A tyrosine on a surface loop marks the binding site considered here, on an EfeO-type cupredoxin-like domain-containing protein from Pseudomonadota. The site also takes in strands rich in glutamate and a second loop bearing a phenylalanine. The binder is an antibody Fv. All structures and binding outcomes described below are computational predictions, and none has been measured in an assay.

The target sequence is: MLMLFLIATDVVAQTPEFEIEIREHLFYPSELRIPAGQKIKLIIRNLDATPEEFESYELNREKVIVGNSQGIVFIGPLKAGEYPFFGEFNPKTAQGKVIVE

The starting design is: VH: EVQLLESGGGLVQPGGSLRLSCAASGFTFSDYIMSWVRQAPGKGLEWVSSIGKDGSKTYYADSVKGRFTISRDNSKNTLYLQMNSLRAEDTAVYYCARGERGGGRPTSALDVWGQGTTVTVSS VL: QAVLTQPASLSASPGASASLTCTLRSGINVGGYTIYWYQQKPGSPPQYLLRYTTEDYKQQGSGVPSRFSGSKDASANAGILLISGLQSEDEADYYCMIPHNGDGVFGGGTKLTVL

Modelled complex:
Amino acid sequence: MLMLFLIATDVVAQTPEFEIEIREHLFYPSELRIPAGQKIKLIIRNLDATPEEFESYELNREKVIVGNSQGIVFIGPLKAGEYPFFGEFNPKTAQGKVIVE
Amino acid sequence: EVQLLESGGGLVQPGGSLRLSCAASGFTFSDYIMSWVRQAPGKGLEWVSSIGKDGSKTYYADSVKGRFTISRDNSKNTLYLQMNSLRAEDTAVYYCARGERGGGRPTSALDVWGQGTTVTVSS
Amino acid sequence: QAVLTQPASLSASPGASASLTCTLRSGINVGGYTIYWYQQKPGSPPQYLLRYTTEDYKQQGSGVPSRFSGSKDASANAGILLISGLQSEDEADYYCMIPHNGDGVFGGGTKLTVL
């Protein structure tokens, strides 16, 4: 079994990145854990053919993600807590939250 | 009839304070996100601040952050803007505007506007 | 760098069409935004006209005539407000707006003159 080691040269200087996928009108993961007190780059990949809108009142963010594309949303710095989000185009299924700790 | 009526504008010196009010009628005020938008003389529209339905979440343009405080009293159907440390560039007509019902977006369609109240900051 | 750019003025004849553009700066993409449009006549507050996300996700403001419509031009990175069958009462300032990074961001406005 081959173990591949990746060497990251500027990890400390980079904004932490977290990914969320949209498929079948659901968010994966539906609960995302991130560190408090830092600016965070969310990468949202829409694997559905239809558009979706990532939306959060508590994060004060909204972004339309065209089908089969991705969007980037910057959040924080945030205090510890829970920050719900949803998909405005499929709000009954596309639900999630960011857990800041 | 859905109405928003701003009051509290006036002439004030730089560094002064002023409190704007917006009386809402004709709709269930607590169901709506509310916003302040201003317009300097001869200029375009500038978003200033928004507040969530229960008043617990507030949002500010960078130009006013730390100086202005938005609030609401849902029992009185009234939106407020406390403006401190006023500067000449804050001179504008200030509009109260209603956001969309039930939305999770603090900056959504502003479908009802008041007539505005004029704030002049001049030495 | 302004987030939204609108031409300062536009003229068109009664009965013609006017196409008002709202261009997003480089680095952000019109596909990622709902575009909101407002009309303001002299001495009056703004009025909401419509919003456009896609053809399947758009909304006309209450009482706004169907001759007002929204679209996007992806190659120009722009939102578009089309006003067909221009009438003299359409003479006004027109503002676009996007929610961007938690801010409501307005364009500088276009003064439409109907000659």

Numbering is sequential along each chain. Binder residues carry VH or VL, and unprefixed residues belong to the target. Initially, VH Ile33 and VH Tyr59 meet target Tyr57, VH Arg105 forms a salt bridge with Glu62, CDR-L1 and CDR-L3 follow the stretch from Asn60 to Val64, and VL Tyr57 rests against Pro51 and Phe89. Each design is made from, and compared with, the best so far, called the reference.

Modeling suggests that, with VH Lys57Asn and VH Gly102Arg, the binder gains a great deal of affinity. The lysine lay against Glu58, whereas the asparagine only grazes Tyr57 and Glu58. The arginine, replacing a CDR-H3 glycine without steady contacts, just reaches Glu88. Its charge may suit this acidic surface, but such light contacts do not explain so large a gain. This design becomes the reference.

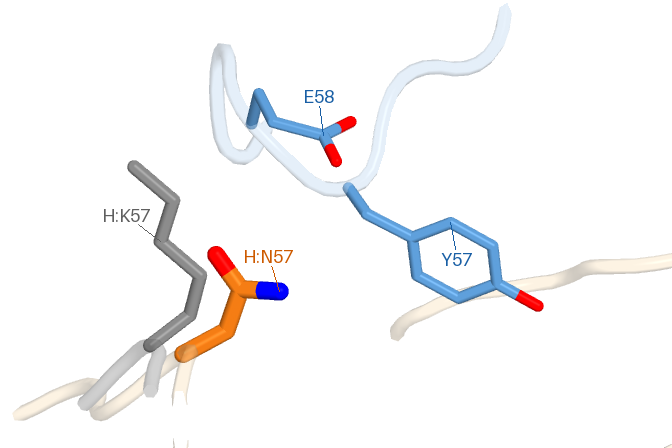
VH Lys57Asn beside Tyr57 and Glu58, with the old side chain gray, the new one orange and target residues blue. Here and below, any dashes link polar atoms that lie close in one sampled model; the text counts only contacts that most of the models share.

For VH Arg101Lys, essentially no difference in binding is predicted. Neither side chain at this CDR-H3 position holds a steady target contact, and the positive charge is preserved. The reference stands.

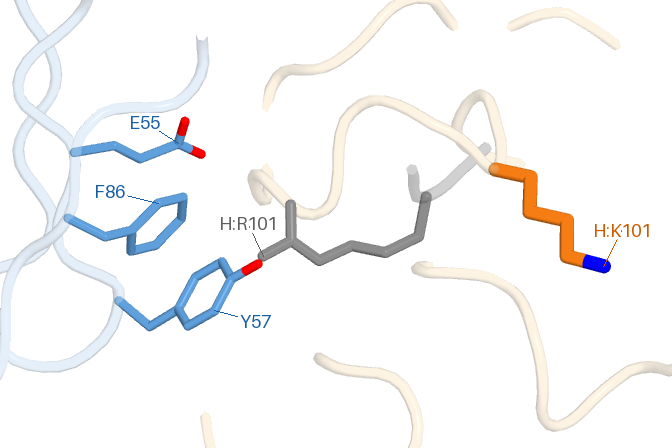
VH Arg101Lys with target Glu55, Tyr57 and Phe86.

The affinity of the design combining VH Ser108Ala, VL Pro99Phe and VL Asn101Asp is estimated to be far below that of the reference. VH position 108 has no steady contact in either form. In CDR-L3, phenylalanine lies against Glu62 as proline did, while aspartate loses the backbone hydrogen bond to Arg61. The pose shifts, adding contacts elsewhere but parting VL Tyr57 from Pro51, possibly to accommodate the bulky new ring.

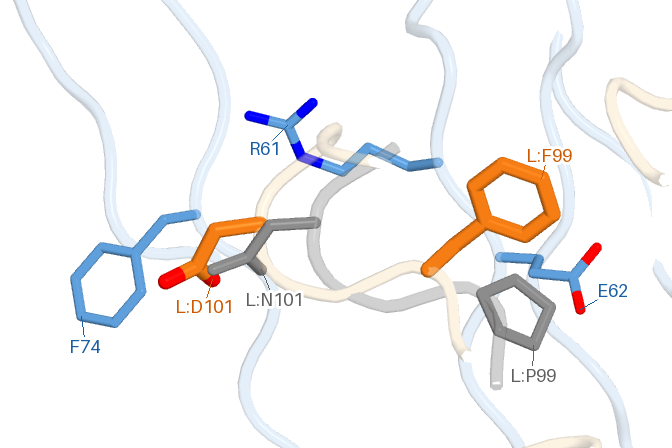
VL Pro99Phe and VL Asn101Asp with target Arg61, Glu62 and Phe74.

VH Arg101Ile with VL Tyr33Trp is predicted to make a much worse binder. VH position 101 remains out of contact, but in CDR-L1 a hydrogen bond to Lys63 gives way to packing by the larger tryptophan. The binder again moves, gaining some VH contacts while VL Tyr57 leaves Pro51. Loss of the tyrosine's polar contact is a plausible cause, though it is not isolated.

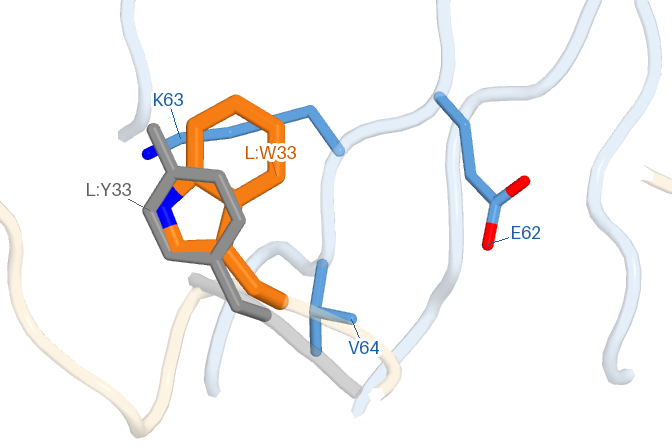
VL Tyr33Trp with target Glu62, Lys63 and Val64.

What VL Gly104Arg produces in the model is tighter binding. Neither the glycine nor the arginine steadily contacts the target here, so the effect of this CDR-L3 change appears indirect. The pose adjusts, VH Arg105 settles against Phe86 and Pro91, and VH Ser108 hydrogen bonds to Glu62. Added positive charge may also complement the site's glutamates. The change is carried forward.

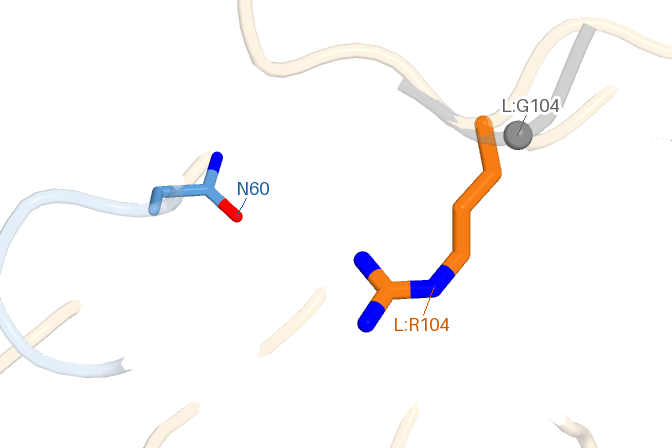
VL Gly104Arg with target Asn60.

Modeling suggests that, with VL Asn101Asp alone, the binder retains its affinity. In the present reference the asparagine only brushes Arg61, and aspartate does the same, forming no salt bridge despite its charge. The reference is kept.

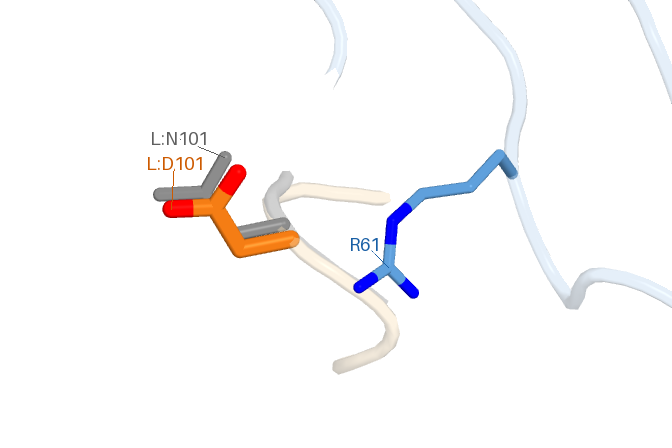
VL Asn101Asp with target Arg61.

The computed effect of VL Pro99Ile on binding is negligible, and the change is not adopted. Isoleucine sits against Glu62 much as proline does, which suggests that this contact does not require the proline ring.

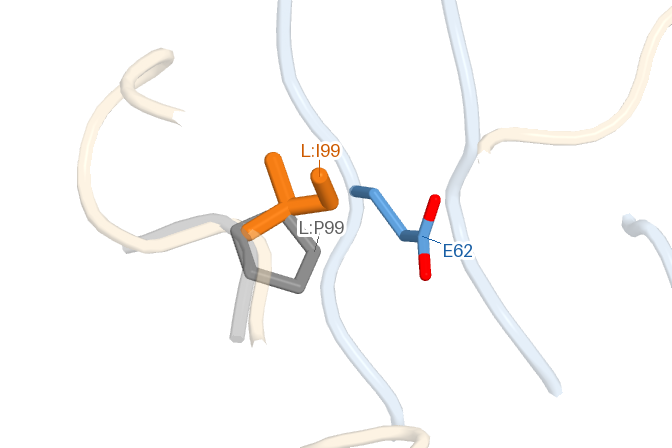
VL Pro99Ile with target Glu62.

With VH Pro106Ser, VH Ser108Gly and VL Gly32Asp, estimated affinity is lower than that of the reference. The aspartate keeps the backbone pairing with Val64 and adds a salt bridge to Lys63. CDR-H3, however, gives up the proline's packing and backbone hydrogen bond with Tyr57, as well as the bond from VH Ser108 to Glu62. These losses may outweigh the new ion pair.

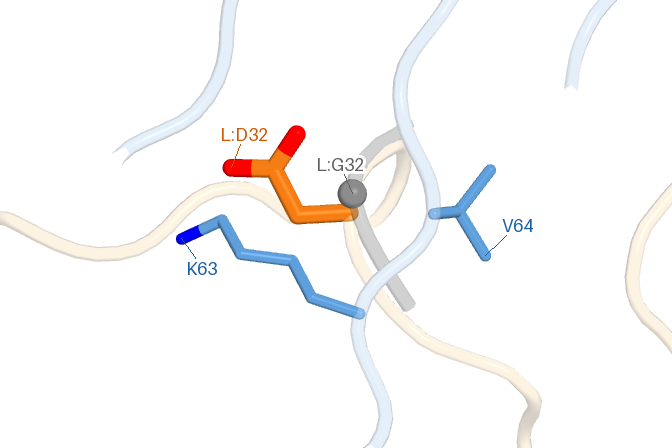
VL Gly32Asp with target Lys63 and Val64.

VL Gly31Ala, VL Thr53Ala and VL Asn101Asp together are expected to give a much better binder. VL position 31 stays at the margin of Val64 and Val66, and VL position 101 at that of Arg61. In CDR-L2, alanine keeps the threonine's contact with Phe89 but drops Val64. The gains appear in CDR-H2, where VH Ile51 and VH Asn57 form backbone hydrogen bonds to Tyr57 and the latter also meets Glu58. Since the aspartate was neutral alone, the alanines may help the Fv seat better, although neither is tested separately. This design becomes the reference.

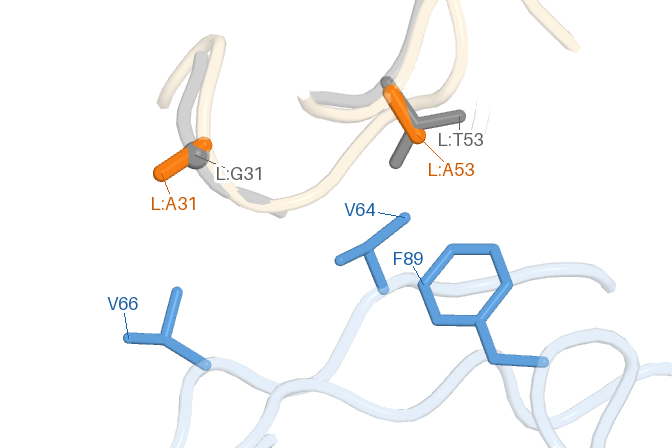
VL Thr53Ala and VL Gly31Ala with target Val64, Val66 and Phe89.

What VH Ile33Val, VL Thr34Asp and VL Tyr57Leu produce is weaker predicted binding. Valine still touches target Tyr57. The threonine's hydrogen bond to Glu53, however, is replaced by a carboxylate close to Glu53, Glu62 and Glu88, where repulsion is likely. Leucine keeps Phe89 but exchanges Pro51 for Glu88, which may add to the cost.

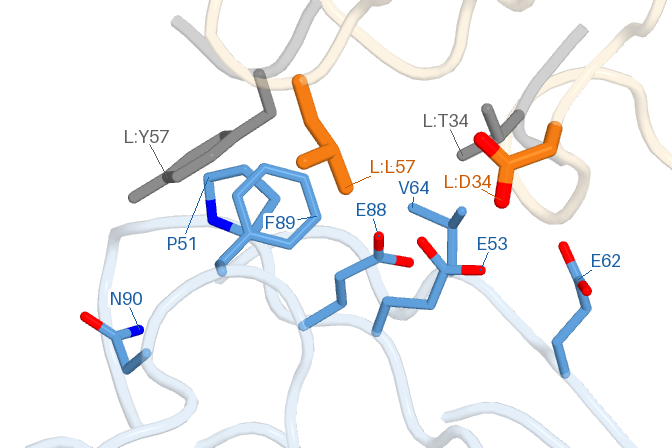
VL Thr34Asp and VL Tyr57Leu with target Pro51, Glu53, Glu62, Glu88 and Phe89.

Modeling suggests that affinity is retained with VH Asn57Lys, VH Pro106Asp and VL Asp56Ser. Lysine preserves the asparagine's contacts, including the backbone bond to Tyr57, and extends to Tyr83. VH position 106 now only skims Glu55 and Phe86 with either side chain, and VL position 56 has no steady partner. VH Arg105 gains a salt bridge to Glu88, without evident net benefit. The reference stands.

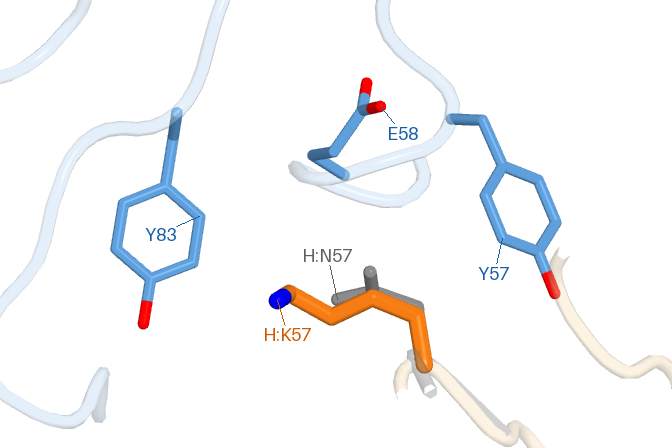
VH Asn57Lys with target Tyr57, Glu58 and Tyr83.

For VH Ile33Leu, VH Asn57Val and VL Tyr57Val, the prediction is a large decrease in binding. Leucine still meets target Tyr57, but VH Val57 and VH Tyr59 both lose their hydrogen bonding and packing there. The small VL valine reaches Phe89 but not Pro51. Two separate patches thus deteriorate together, and their shares of the loss cannot be separated.

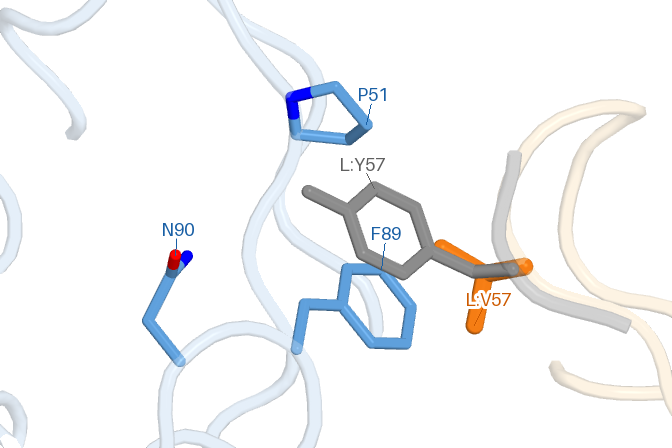
VL Tyr57Val with target Pro51, Phe89 and Asn90.

The design carrying VH Pro106Ser, VL Tyr57Phe and VL Arg104Gly has an estimated affinity far below that of the reference. Serine, like proline, makes only glancing contacts. Phenylalanine keeps Phe89 but loses Pro51, and glycine removes a hydrogen bond that VL Arg104 makes to Asn60 in this reference. The pose shifts and the CDR-H2 backbone releases target Tyr57, although that binder loop is unchanged in sequence.

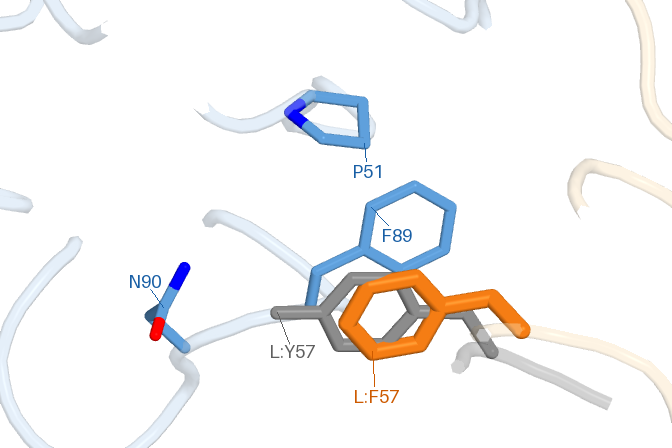
VL Tyr57Phe with target Pro51, Phe89 and Asn90.

VH Asn57Met with VL Pro99Lys is, by prediction, probably neutral. Methionine keeps the contacts with Tyr57 and Glu58 and adds Tyr83. Lysine stays against Glu62 and hydrogen bonds to Asn60, while VL Arg104 loses its own bond to that residue, so one donor seems simply to replace another. Neither change is carried forward.

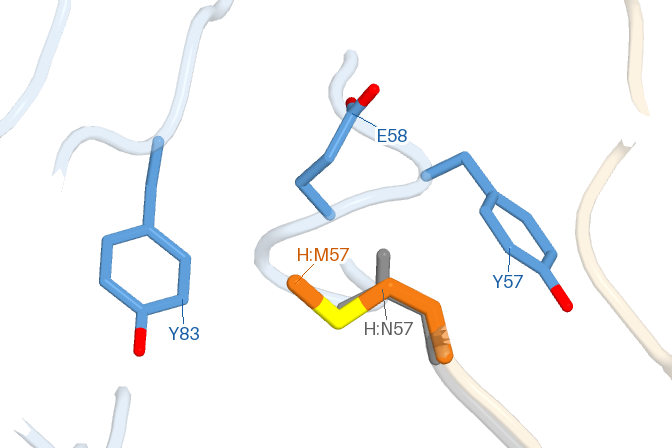
VH Asn57Met with target Tyr57, Glu58 and Tyr83.

VH Ser50Asp, VH Ile51Leu and VH Asn57Lys produce weaker binding in the model. Aspartate abandons the serine's contact with Tyr57, and the backbone bonds to Tyr57 from VH positions 51 and 57 disappear, as does the bond from VL Arg104 to Asn60. Because the lysine was tolerated earlier on this reference, the other two changes are the likelier causes.

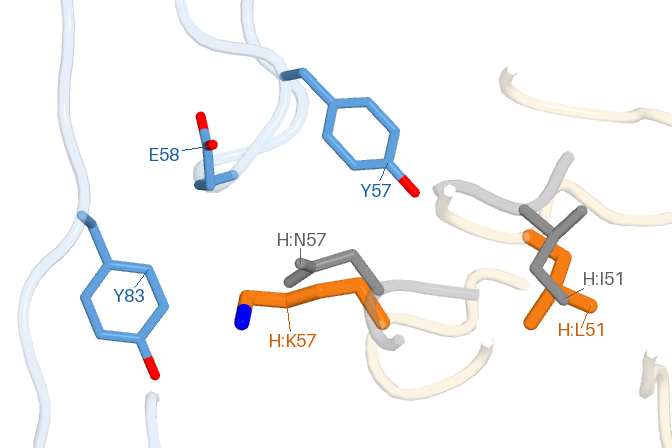
VH Asn57Lys and VH Ile51Leu with target Tyr57, Glu58 and Tyr83.

Modeling suggests that the binder loses affinity with VH Gly52Trp and VH Tyr59His. Tryptophan lies against Tyr57 and Asn60 and bonds to the Tyr57 backbone. Histidine keeps only the Asn60 contact, forfeiting the tyrosine's bonds to the backbone of Tyr57 and Glu58. VH Ile51 and VH Asn57 also let go of Tyr57, perhaps because a large ring in place of glycine prevents close approach.

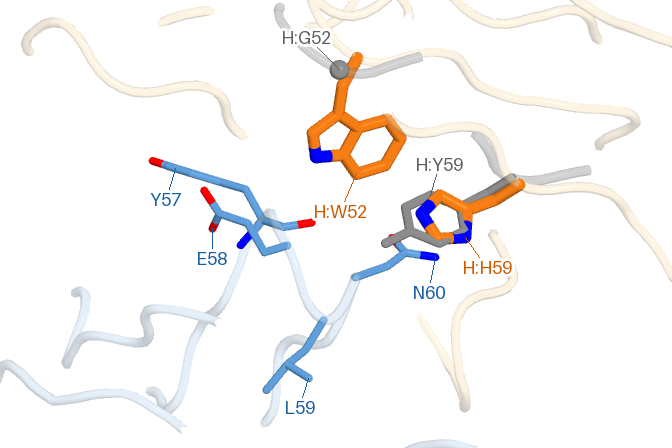
VH Tyr59His and VH Gly52Trp with target Tyr57, Glu58, Leu59 and Asn60.

The computed effect of VL Tyr57Val with VL Gly102Leu is a large drop in binding. Valine retains Phe89 but trades Pro51 for Glu88, and leucine loses the glycine's backbone hydrogen bond to Asn60. VH Lys53 and VH Pro106 come to rest on target Tyr57, apparently a poor exchange for the CDR-H2 backbone bonds lost there.

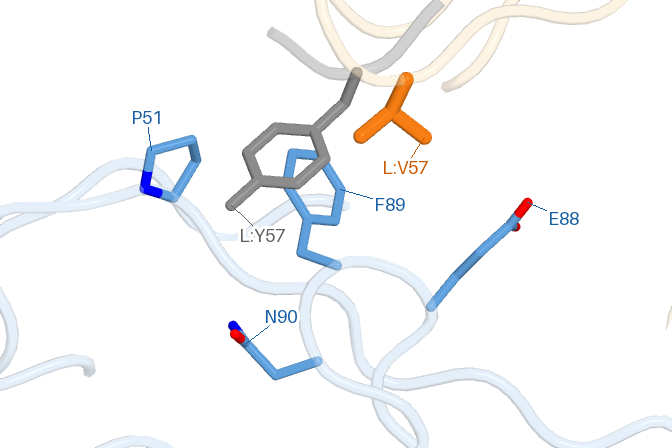
VL Tyr57Val with target Pro51, Glu88, Phe89 and Asn90.

With VH Ile33Thr, VH Gly52Asp and VL Asp101Trp, affinity is estimated to be far lower than that of the reference. Tryptophan finds Phe74, where aspartate only brushed Arg61. Both new polar VH residues lose contact with Tyr57, however, as do VH Ile51 and VH Asn57. Although VH Pro106 moves against that tyrosine, the loss of its snug surroundings probably dominates.

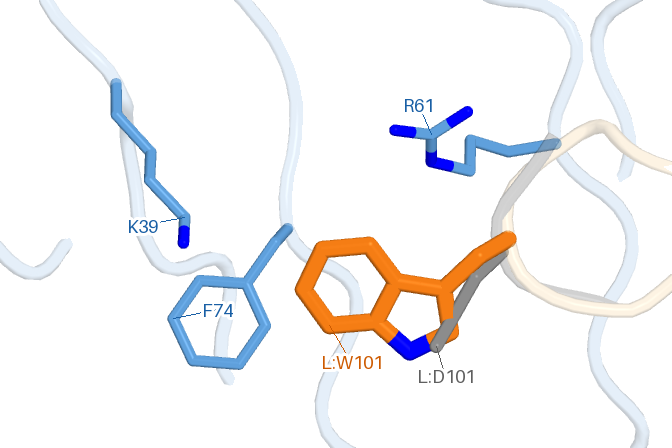
VL Asp101Trp with target Lys39, Arg61 and Phe74.

The best design overall carries VH Lys57Asn and VH Gly102Arg together with VL Gly31Ala, VL Thr53Ala, VL Asn101Asp and VL Gly104Arg. It is predicted to bind far better than the start, and its interface is modeled with confidence.

Its sequence is: VH: EVQLLESGGGLVQPGGSLRLSCAASGFTFSDYIMSWVRQAPGKGLEWVSSIGKDGSNTYYADSVKGRFTISRDNSKNTLYLQMNSLRAEDTAVYYCARGERRGGRPTSALDVWGQGTTVTVSS VL: QAVLTQPASLSASPGASASLTCTLRSGINVAGYTIYWYQQKPGSPPQYLLRYATEDYKQQGSGVPSRFSGSKDASANAGILLISGLQSEDEADYYCMIPHDGDRVFGGGTKLTVL

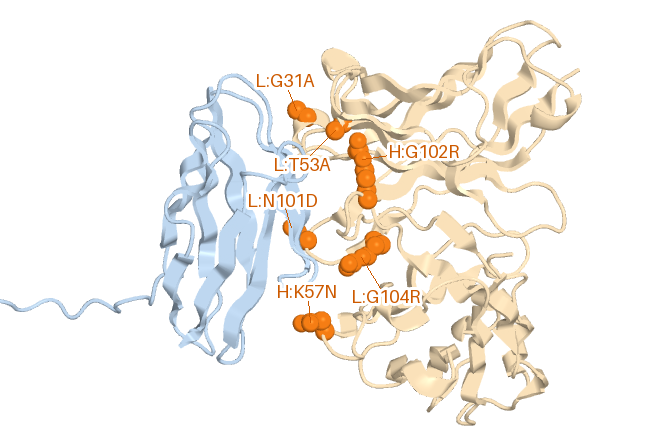
The final complex, with the target pale blue, the binder pale orange and side chains that differ from the start as orange spheres.

Taken together, the predictions favor a binder that closely surrounds target Tyr57. This calls for a nonpolar side chain at VH Ile33, small residues at VH Ser50 and VH Gly52, backbone hydrogen bonds from CDR-H2, and VH Tyr59 reaching the target backbone. VH position 57 accepts asparagine, lysine or methionine in designs where its backbone bond survives. At Pro51 and Phe89, the preferred arrangement is VL Tyr57 beside a small VL Ala53. Every design replacing that tyrosine fares worse, although none replaces it alone.

Between these patches, the models favor neutral hydrogen bond donors facing the glutamates, with VL Thr34 at Glu53 and VH Ser108 and VL Tyr36 at Glu62. VL Gly102 and VL Arg104 engage Asn60, the VL Gly32 backbone pairs with Val64, and VH Arg105 lies over Phe86 and Pro91. VL position 99 tolerates proline, isoleucine or lysine. As far as combined changes can show, the features to avoid are acids at VL position 34 or VH positions 50 and 52, larger rings at VL positions 33 and 99, and added bulk at VH Gly52 or VL Gly102.